Substitutions in a nanobody against an Hpt domain protein

The target is an Hpt domain-containing protein from Gammaproteobacteria: MTELSPRAQVLQAQLLRRYLDSIPEKLTQLADAWAVVQASAWSADSLARLKTPVHRLAGSAGSYGLEEVGLAARTLDASLKVSGPTPEQQDEIEQQLETLLCALAVAQKKT

The starting nanobody, numbered sequentially along its chain, is: EVQLVESGGGVVQPGGSLRLSCVASRISTILPRAAWYRQTPGNQRDWLATIRFAGRTRYADSVKGRFTVSRDNAKNTVYLQMNSLRPEDTALYYCRDEVLGYWGQGTLVTVSS

Here is the predicted structure of the unmutated complex.
Amino acid sequence: MTELSPRAQVLQAQLLRRYLDSIPEKLTQLADAWAVVQASAWSADSLARLKTPVHRLAGSAGSYGLEEVGLAARTLDASLKVSGPTPEQQDEIEQQLETLLCALAVAQKKT
Amino acid sequence: EVQLVESGGGVVQPGGSLRLSCVASRISTILPRAAWYRQTPGNQRDWLATIRFAGRTRYADSVKGRFTVSRDNAKNTVYLQMNSLRPEDTALYYCRDEVLGYWGQGTLVTVSS
Repeated sequence: MTELSPRAQVLQAQLLRRYLDSIPEKLTQLADAWAVVQASAWSADSLARLKTPVHRLAGSAGSYGLEEVGLAARTLDASLKVSGPTPEQQDEIEQQLETLLCALAVAQKKT
Repeated sequence: EVQLVESGGGVVQPGGSLRLSCVASRISTILPRAAWYRQTPGNQRDWLATIRFAGRTRYADSVKGRFTVSRDNAKNTVYLQMNSLRPEDTALYYCRDEVLGYWGQGTLVTVSS
């Protein structure tokens, strides 16, 4: 394992802190996007709107050591590739979204 | 830490209705899973209803058909609509964050003629 300098360790902790402090906003963005999915009866535009913040989490959470957030985000991101989801696919997306929101809430508690 | 604030309690006649609200008071926080409980003096808190983020609900048999839990994610609020109230519904009502285990301070509901 490569040892980080003391200054690099401080910078890494500061970046992690800022990421964790942004979790309330991330939760709100997901909730707002989900409300549009529900109101539009799962329109393609609303699903694309939800996918954007999910995709960003899938790409970023692992670099901050938030592996549960990353896994949940990647799982949901993959499911959001479909258009016109069937009722079964809708149930899977709902469950995966809840899993992601729970992982974010747990990560937020560590701050 | 998250703080939950219940409101909407009061005094009502049997057969009446009340709507309770639960909102995070310290910071605006989405509740991924929330629940309502109630407590009478000397007893444990009894679970009443749970609502998940996507809107799925579950109810205790004692309130099924009379109470409805709902949420408004734009307002970060969870509601409990209580209809056909009975004297035995008199209790202190609590909201709980079911993921993190935080409780509100409660709102009192009194059902009396």

All structures and binding effects here are model predictions, and experiments might show something different.

1. Could you say whether valine 99 to threonine, in the nanobody's CDR3, is favorable for binding? It is predicted to be neutral. Val99 rests against the target's Cys102, and threonine, similar in shape but bearing a hydroxyl, does the same. The starting design remains the template, the best design so far and the basis for the next mutant.

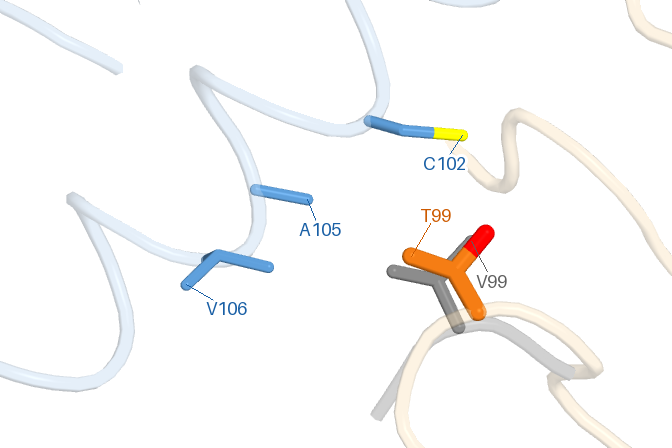
Valine 99 to threonine beside Cys102, Ala105 and Val106, with the old side chain gray, the new one orange and target residues blue. The close-ups each come from a single predicted structure, whose polar contacts are dashed; the discussion ignores those that don't recur across predictions.

2. If we introduce proline 32 to serine in CDR1, should we expect improvement? No, expect a decline. Pro32 lies against the target's Leu101 and Cys102, and a small polar side chain probably covers this hydrophobic patch poorly. The mutant cannot be placed reliably on the target, so its contacts are unknown. Proline stays.

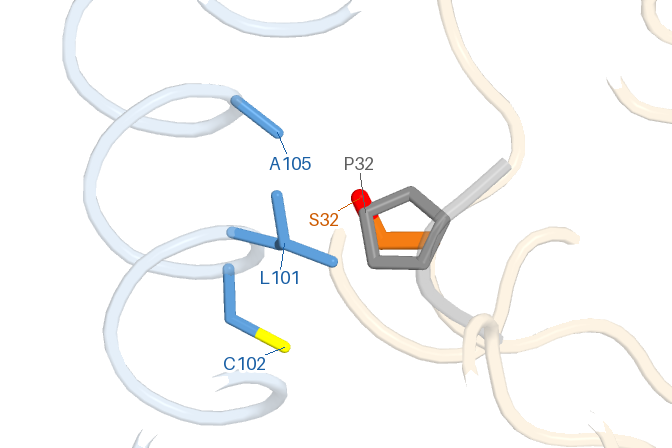
Proline 32 to serine, with the target's Leu101, Cys102 and Ala105.

3. Does tyrosine 102 to asparagine in CDR3 tighten or loosen the modelled complex? Neither, to any meaningful degree. The nanobody's Tyr102 only grazes the target's Lys109, and asparagine makes no consistent contact, so there seems little to lose. The template is unchanged.

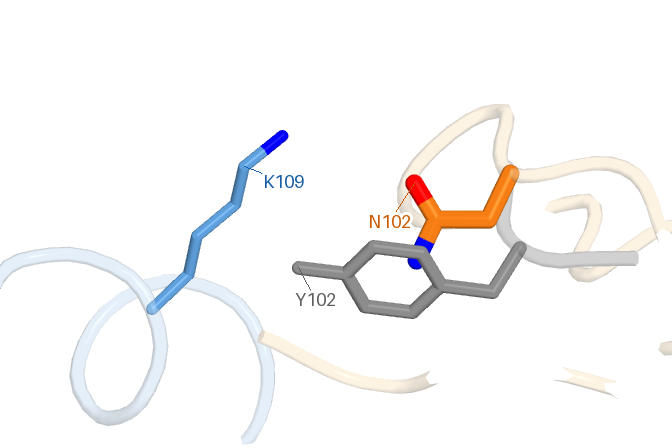
Tyrosine 102 to asparagine, with the target's Lys109.

4. Suppose the template acquires isoleucine 30 to histidine in CDR1: which way does predicted binding move? Probably nowhere. Ile30 meets the target's Leu27 and Ala31, while histidine touches these and Thr28 too. The wider contact may be offset by the ring's greater polarity, and isoleucine is retained.

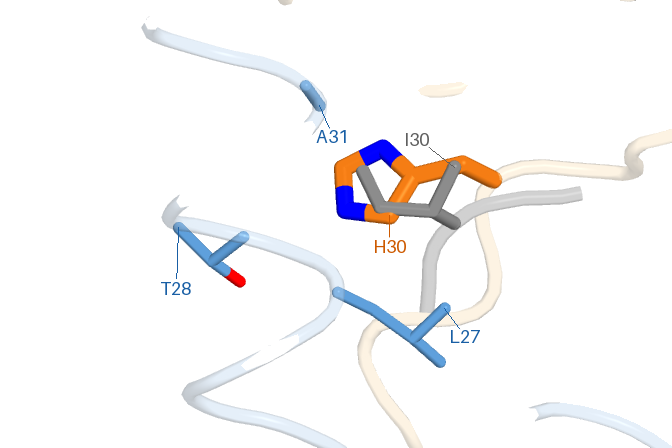
Isoleucine 30 to histidine, with the target's Leu27, Thr28 and Ala31.

5. Does the tyrosine 102 to arginine mutant gain or lose affinity? Neither; predicted affinity is conserved. Tyrosine's glancing touch on the target's Lys109 disappears, and arginine finds no lasting partner. This CDR3 position appears too peripheral for charge to matter, and the template stands.

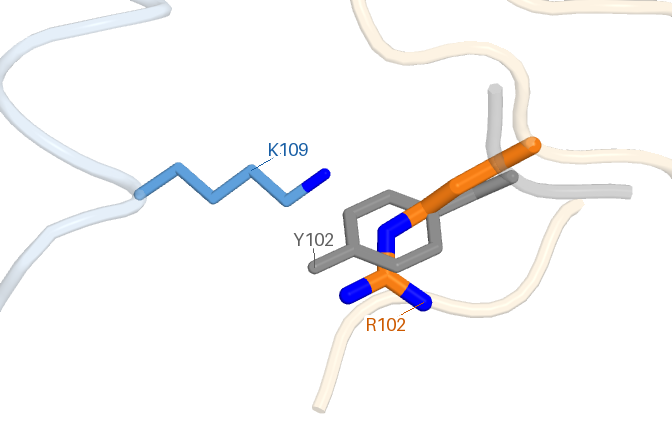
Tyrosine 102 to arginine, with the target's Lys109.

6. Is proline 32 to valine tolerated without loss of affinity? Yes, and predicted affinity improves greatly. Where proline meets the target's Leu101 and Cys102, valine meets Leu101 and Glu98. Unlike serine, it offers a branched hydrocarbon surface, and it may also free the CDR1 backbone from the constraint of proline's ring. This mutant becomes the template.

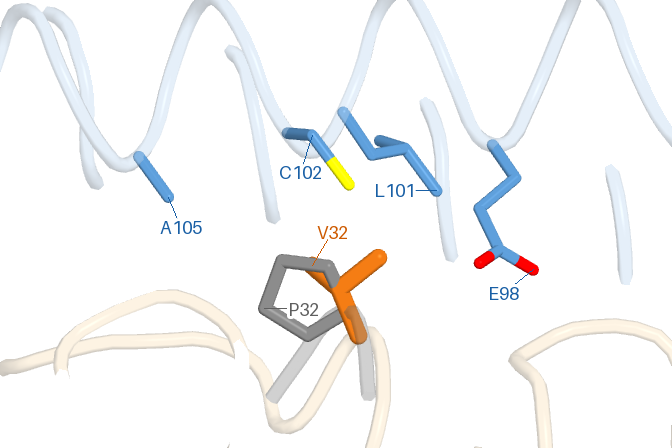
Proline 32 to valine, with the target's Glu98, Leu101, Cys102 and Ala105.

7. Would you call phenylalanine 53 to asparagine, in CDR2, a favorable change? No, it is predicted to be strongly unfavorable. Phe53 nestles among the target's Ala31, Trp34, Leu97 and Leu101, and its backbone hydrogen-bonds to Glu98. Asparagine keeps only Leu101, presumably being too small and polar to fill this hydrophobic site. The nanobody's Val32 picks up the target's Cys102, but that does not compensate, and phenylalanine stays.

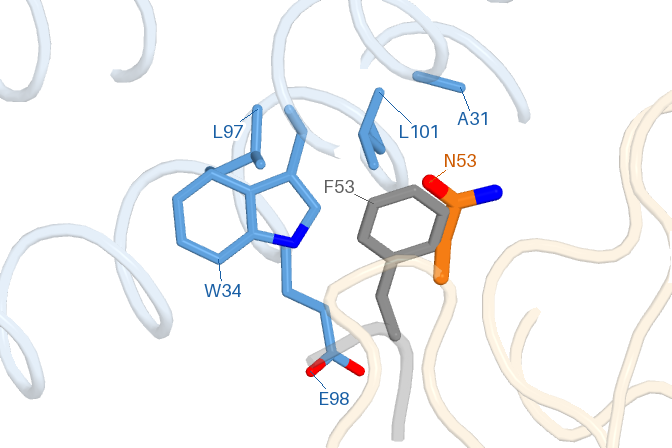
Phenylalanine 53 to asparagine, with the target's Ala31, Trp34, Leu97, Glu98 and Leu101.

8. If we make serine 28 to glycine and isoleucine 30 to leucine together in CDR1, should the binder improve? Yes, improvement is expected. Glycine preserves serine's backbone hydrogen bond to the target's Gln108. Ile30 touches the target's Leu27 in this template, whereas leucine reaches Leu101 as well. Better hydrophobic fit or a more pliable loop could be responsible, but neither substitution is tested alone. Both enter the template.

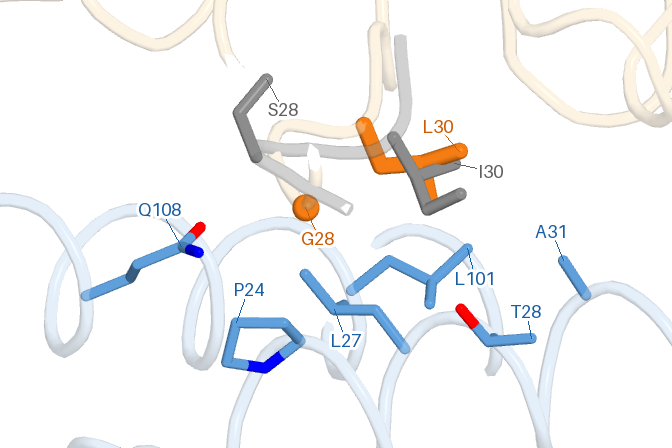
Serine 28 to glycine and isoleucine 30 to leucine, with target residues including Leu27, Leu101 and Gln108.

9. In the model, does leucine 100 to aspartate in CDR3 tighten or loosen the complex? It loosens it greatly. Leu100 lies along the target's Ala105, Val106 and Lys109, with a backbone hydrogen bond to that lysine. Aspartate trades all this for a salt bridge to Lys109, apparently a poor substitute for nonpolar burial. In CDR1, Gly28 also loses the target's Gln108, and Leu30 loses Leu27 and Leu101. The template keeps leucine.

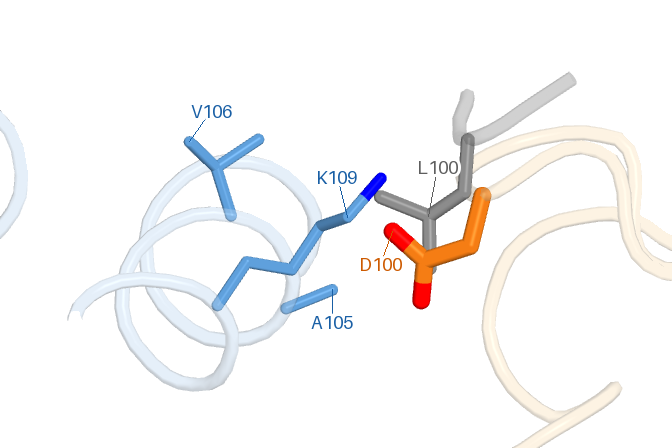
Leucine 100 to aspartate, with the target's Ala105, Val106 and Lys109.

10. Imagine the template with valine 32 to tyrosine in CDR1 and phenylalanine 53 to isoleucine in CDR2: where does predicted binding go? Steeply downward, most likely. Both original residues touch the target's Leu101 and Glu98, and Phe53 also covers Ala31, Trp34 and Leu97. The mutant has no trustworthy modelled position from which to read new contacts. Tyrosine may crowd its site or isoleucine may underfill the other; we cannot separate the effects, and neither is kept.

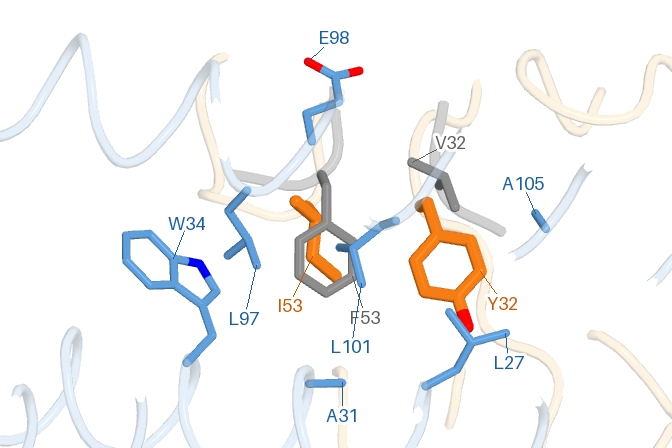
Valine 32 to tyrosine and phenylalanine 53 to isoleucine, with target residues including Trp34, Leu97, Glu98 and Leu101.

11. Is affinity gained or lost with arginine 56 to tyrosine in CDR2? It is predicted to be lost. Arg56 forms a salt bridge with the target's Asp91. Tyrosine instead hydrogen-bonds to Asp91 and Glu94 and leans on the latter, while the nanobody's Val32 contact and Phe53 backbone bond with the target's Glu98 disappear. A positive charge may suit this acidic patch better, or the ring may shift the fit nearby. Arginine remains.

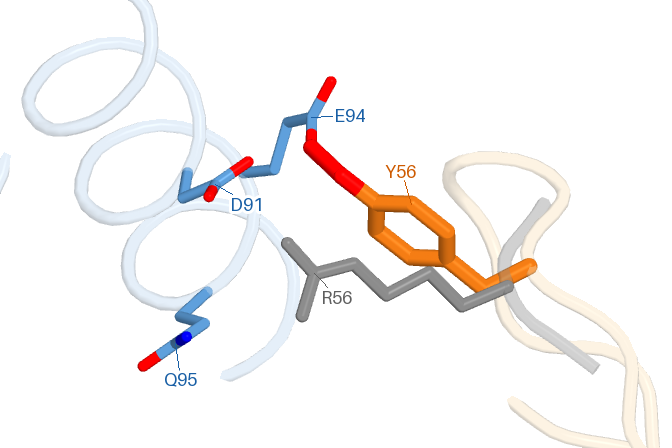
Arginine 56 to tyrosine, with the target's Asp91, Glu94 and Gln95.

12. Can CDR1 accept glycine 28 to tyrosine without losing affinity? Yes, with predicted affinity about unchanged. Glycine's backbone hydrogen bond to the target's Gln108 goes, and tyrosine makes no persistent contact in its place. That bond thus seems dispensable, though the template keeps glycine.

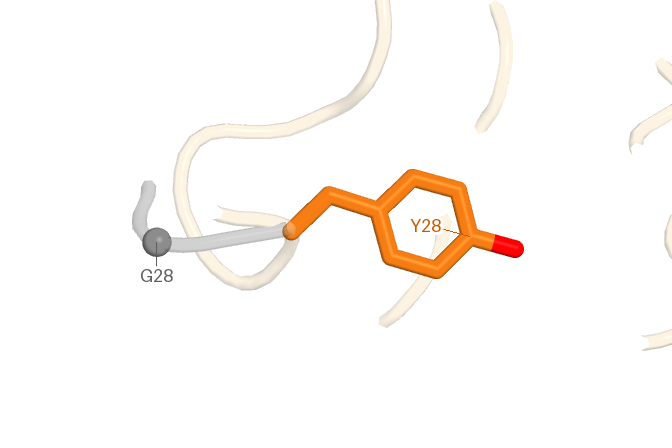
Glycine 28 to tyrosine, with the old binder overlaid on the new pose and no target residue near enough to draw.

13. Could you judge whether leucine 30 to glutamate in CDR1, together with leucine 100 to isoleucine in CDR3, favors binding? No, the pair is predicted to be very unfavorable. Glutamate keeps the target's Leu27 but loses Leu101. Isoleucine still touches the target's Lys109 but gives up Ala105, Val106 and the backbone hydrogen bond. The nanobody's Val32 and Phe53 also lose their hold on the target's Glu98. Charge on a hydrophobic surface, altered branching or both may be to blame, and both leucines stay.

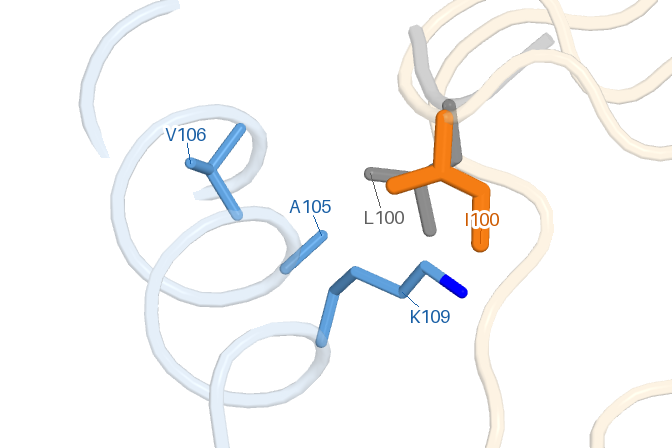
Leucine 100 to isoleucine, with the target's Ala105, Val106 and Lys109.

14. Should we expect improvement from alanine 54 to serine in CDR2? No, expect no meaningful change. Both small residues sit against the target's Glu94, and the mutant adds a backbone hydrogen bond to Gln38. The contacts do not explain why this brings no benefit. Alanine is retained.

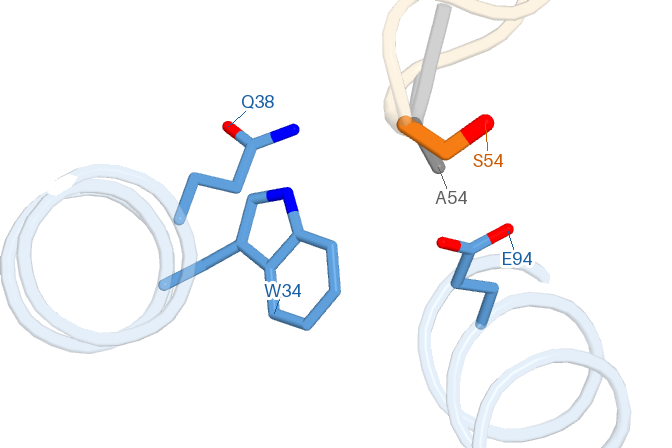
Alanine 54 to serine, with the target's Trp34, Gln38 and Glu94.

15. Does valine 32 to isoleucine make the computed complex tighter or looser? It makes it tighter. Isoleucine keeps valine's contacts with the target's Glu98 and Leu101 and extends to Cys102, so its extra carbon probably fills the patch more completely. The gain comes even though the nanobody's Gly28 loses its hydrogen bond to the target's Gln108. This mutant is the new template.

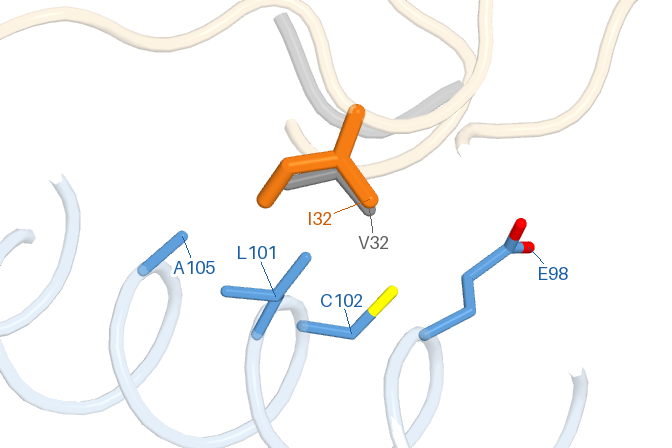
Valine 32 to isoleucine, with the target's Glu98, Leu101, Cys102 and Ala105.

16. If this template now acquires tyrosine 102 to arginine, which way does predicted binding move? It most likely stays flat. As before, tyrosine just brushes the target's Lys109 and arginine engages nothing consistently. The CDR1 substitutions seem not to have given this CDR3 position a role, and tyrosine stays.

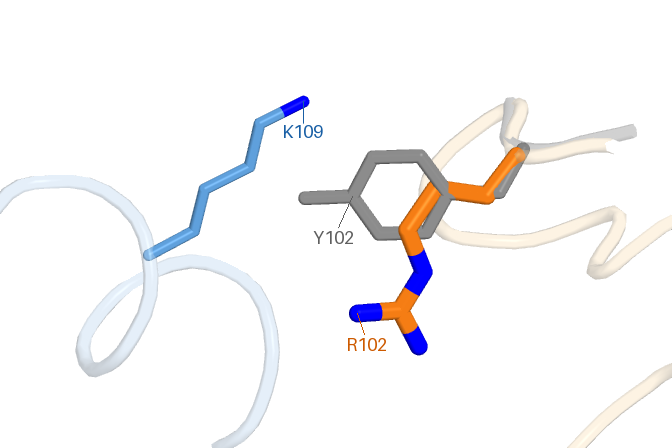
Tyrosine 102 to arginine in the updated template, with the target's Lys109.

17. Does the CDR2 mutant arginine 52 to serine gain or lose affinity? Neither; predicted affinity holds. Arg52 lies against the target's Glu98 and forms a salt bridge with it, whereas serine scarcely reaches it. The nanobody's Arg33 also pairs with Glu98 in the template, which may make Arg52 redundant. The template is unchanged.

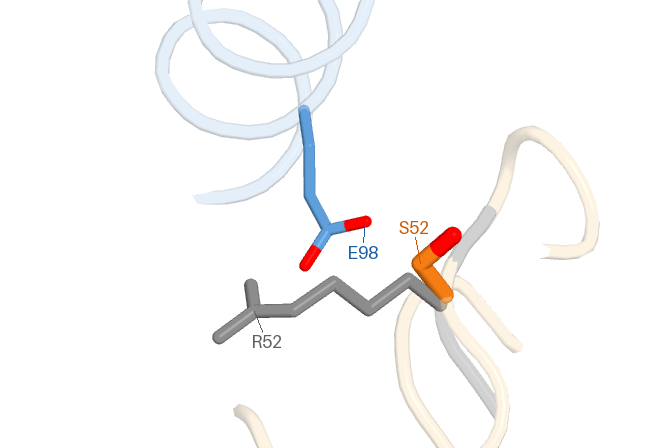
Arginine 52 to serine, with the target's Glu98.

The best design overall carries serine 28 to glycine, isoleucine 30 to leucine and proline 32 to isoleucine. It is predicted to bind far better than the start, with a confidently modelled interface: EVQLVESGGGVVQPGGSLRLSCVASRIGTLLIRAAWYRQTPGNQRDWLATIRFAGRTRYADSVKGRFTVSRDNAKNTVYLQMNSLRPEDTALYYCRDEVLGYWGQGTLVTVSS

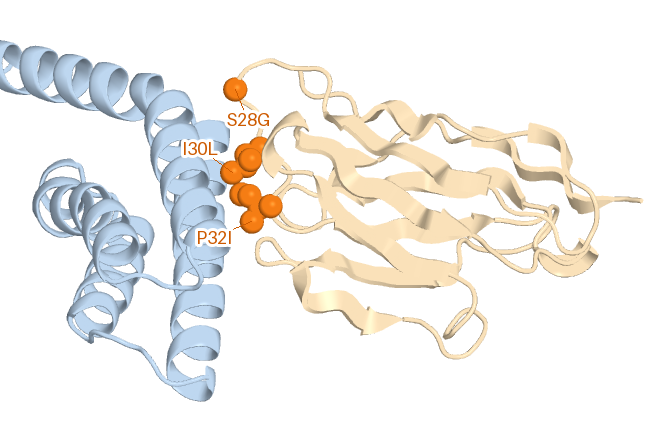
The final complex, with the target pale blue, the nanobody pale orange and side chains that differ from the start as orange spheres.

What, then, does this target want? The predictions favor hydrophobic coverage of its helices around Leu101. On the nanobody, they favor a branched aliphatic residue at position 32, with isoleucine the best tried, and phenylalanine at 53 to cover the target's Ala31, Trp34, Leu97 and Leu101. Leucine at 100 suits the target's Ala105, Val106 and Lys109. Leucine at 30 spans the target's Leu27 and Leu101, although its predicted benefit is seen only alongside Gly28.

Among the nanobody's charged residues, Arg56 is favored over tyrosine, though its salt bridge is absent from the final model. Arg33 pairs with the target's Glu98 but is never varied. Positions 28, 52, 54, 99 and 102 accept the single substitutions tried with little predicted effect. The predictions argue against small polar or charged residues at 32, 53 and 100, and against giving up hydrophobic contact to gain a salt bridge.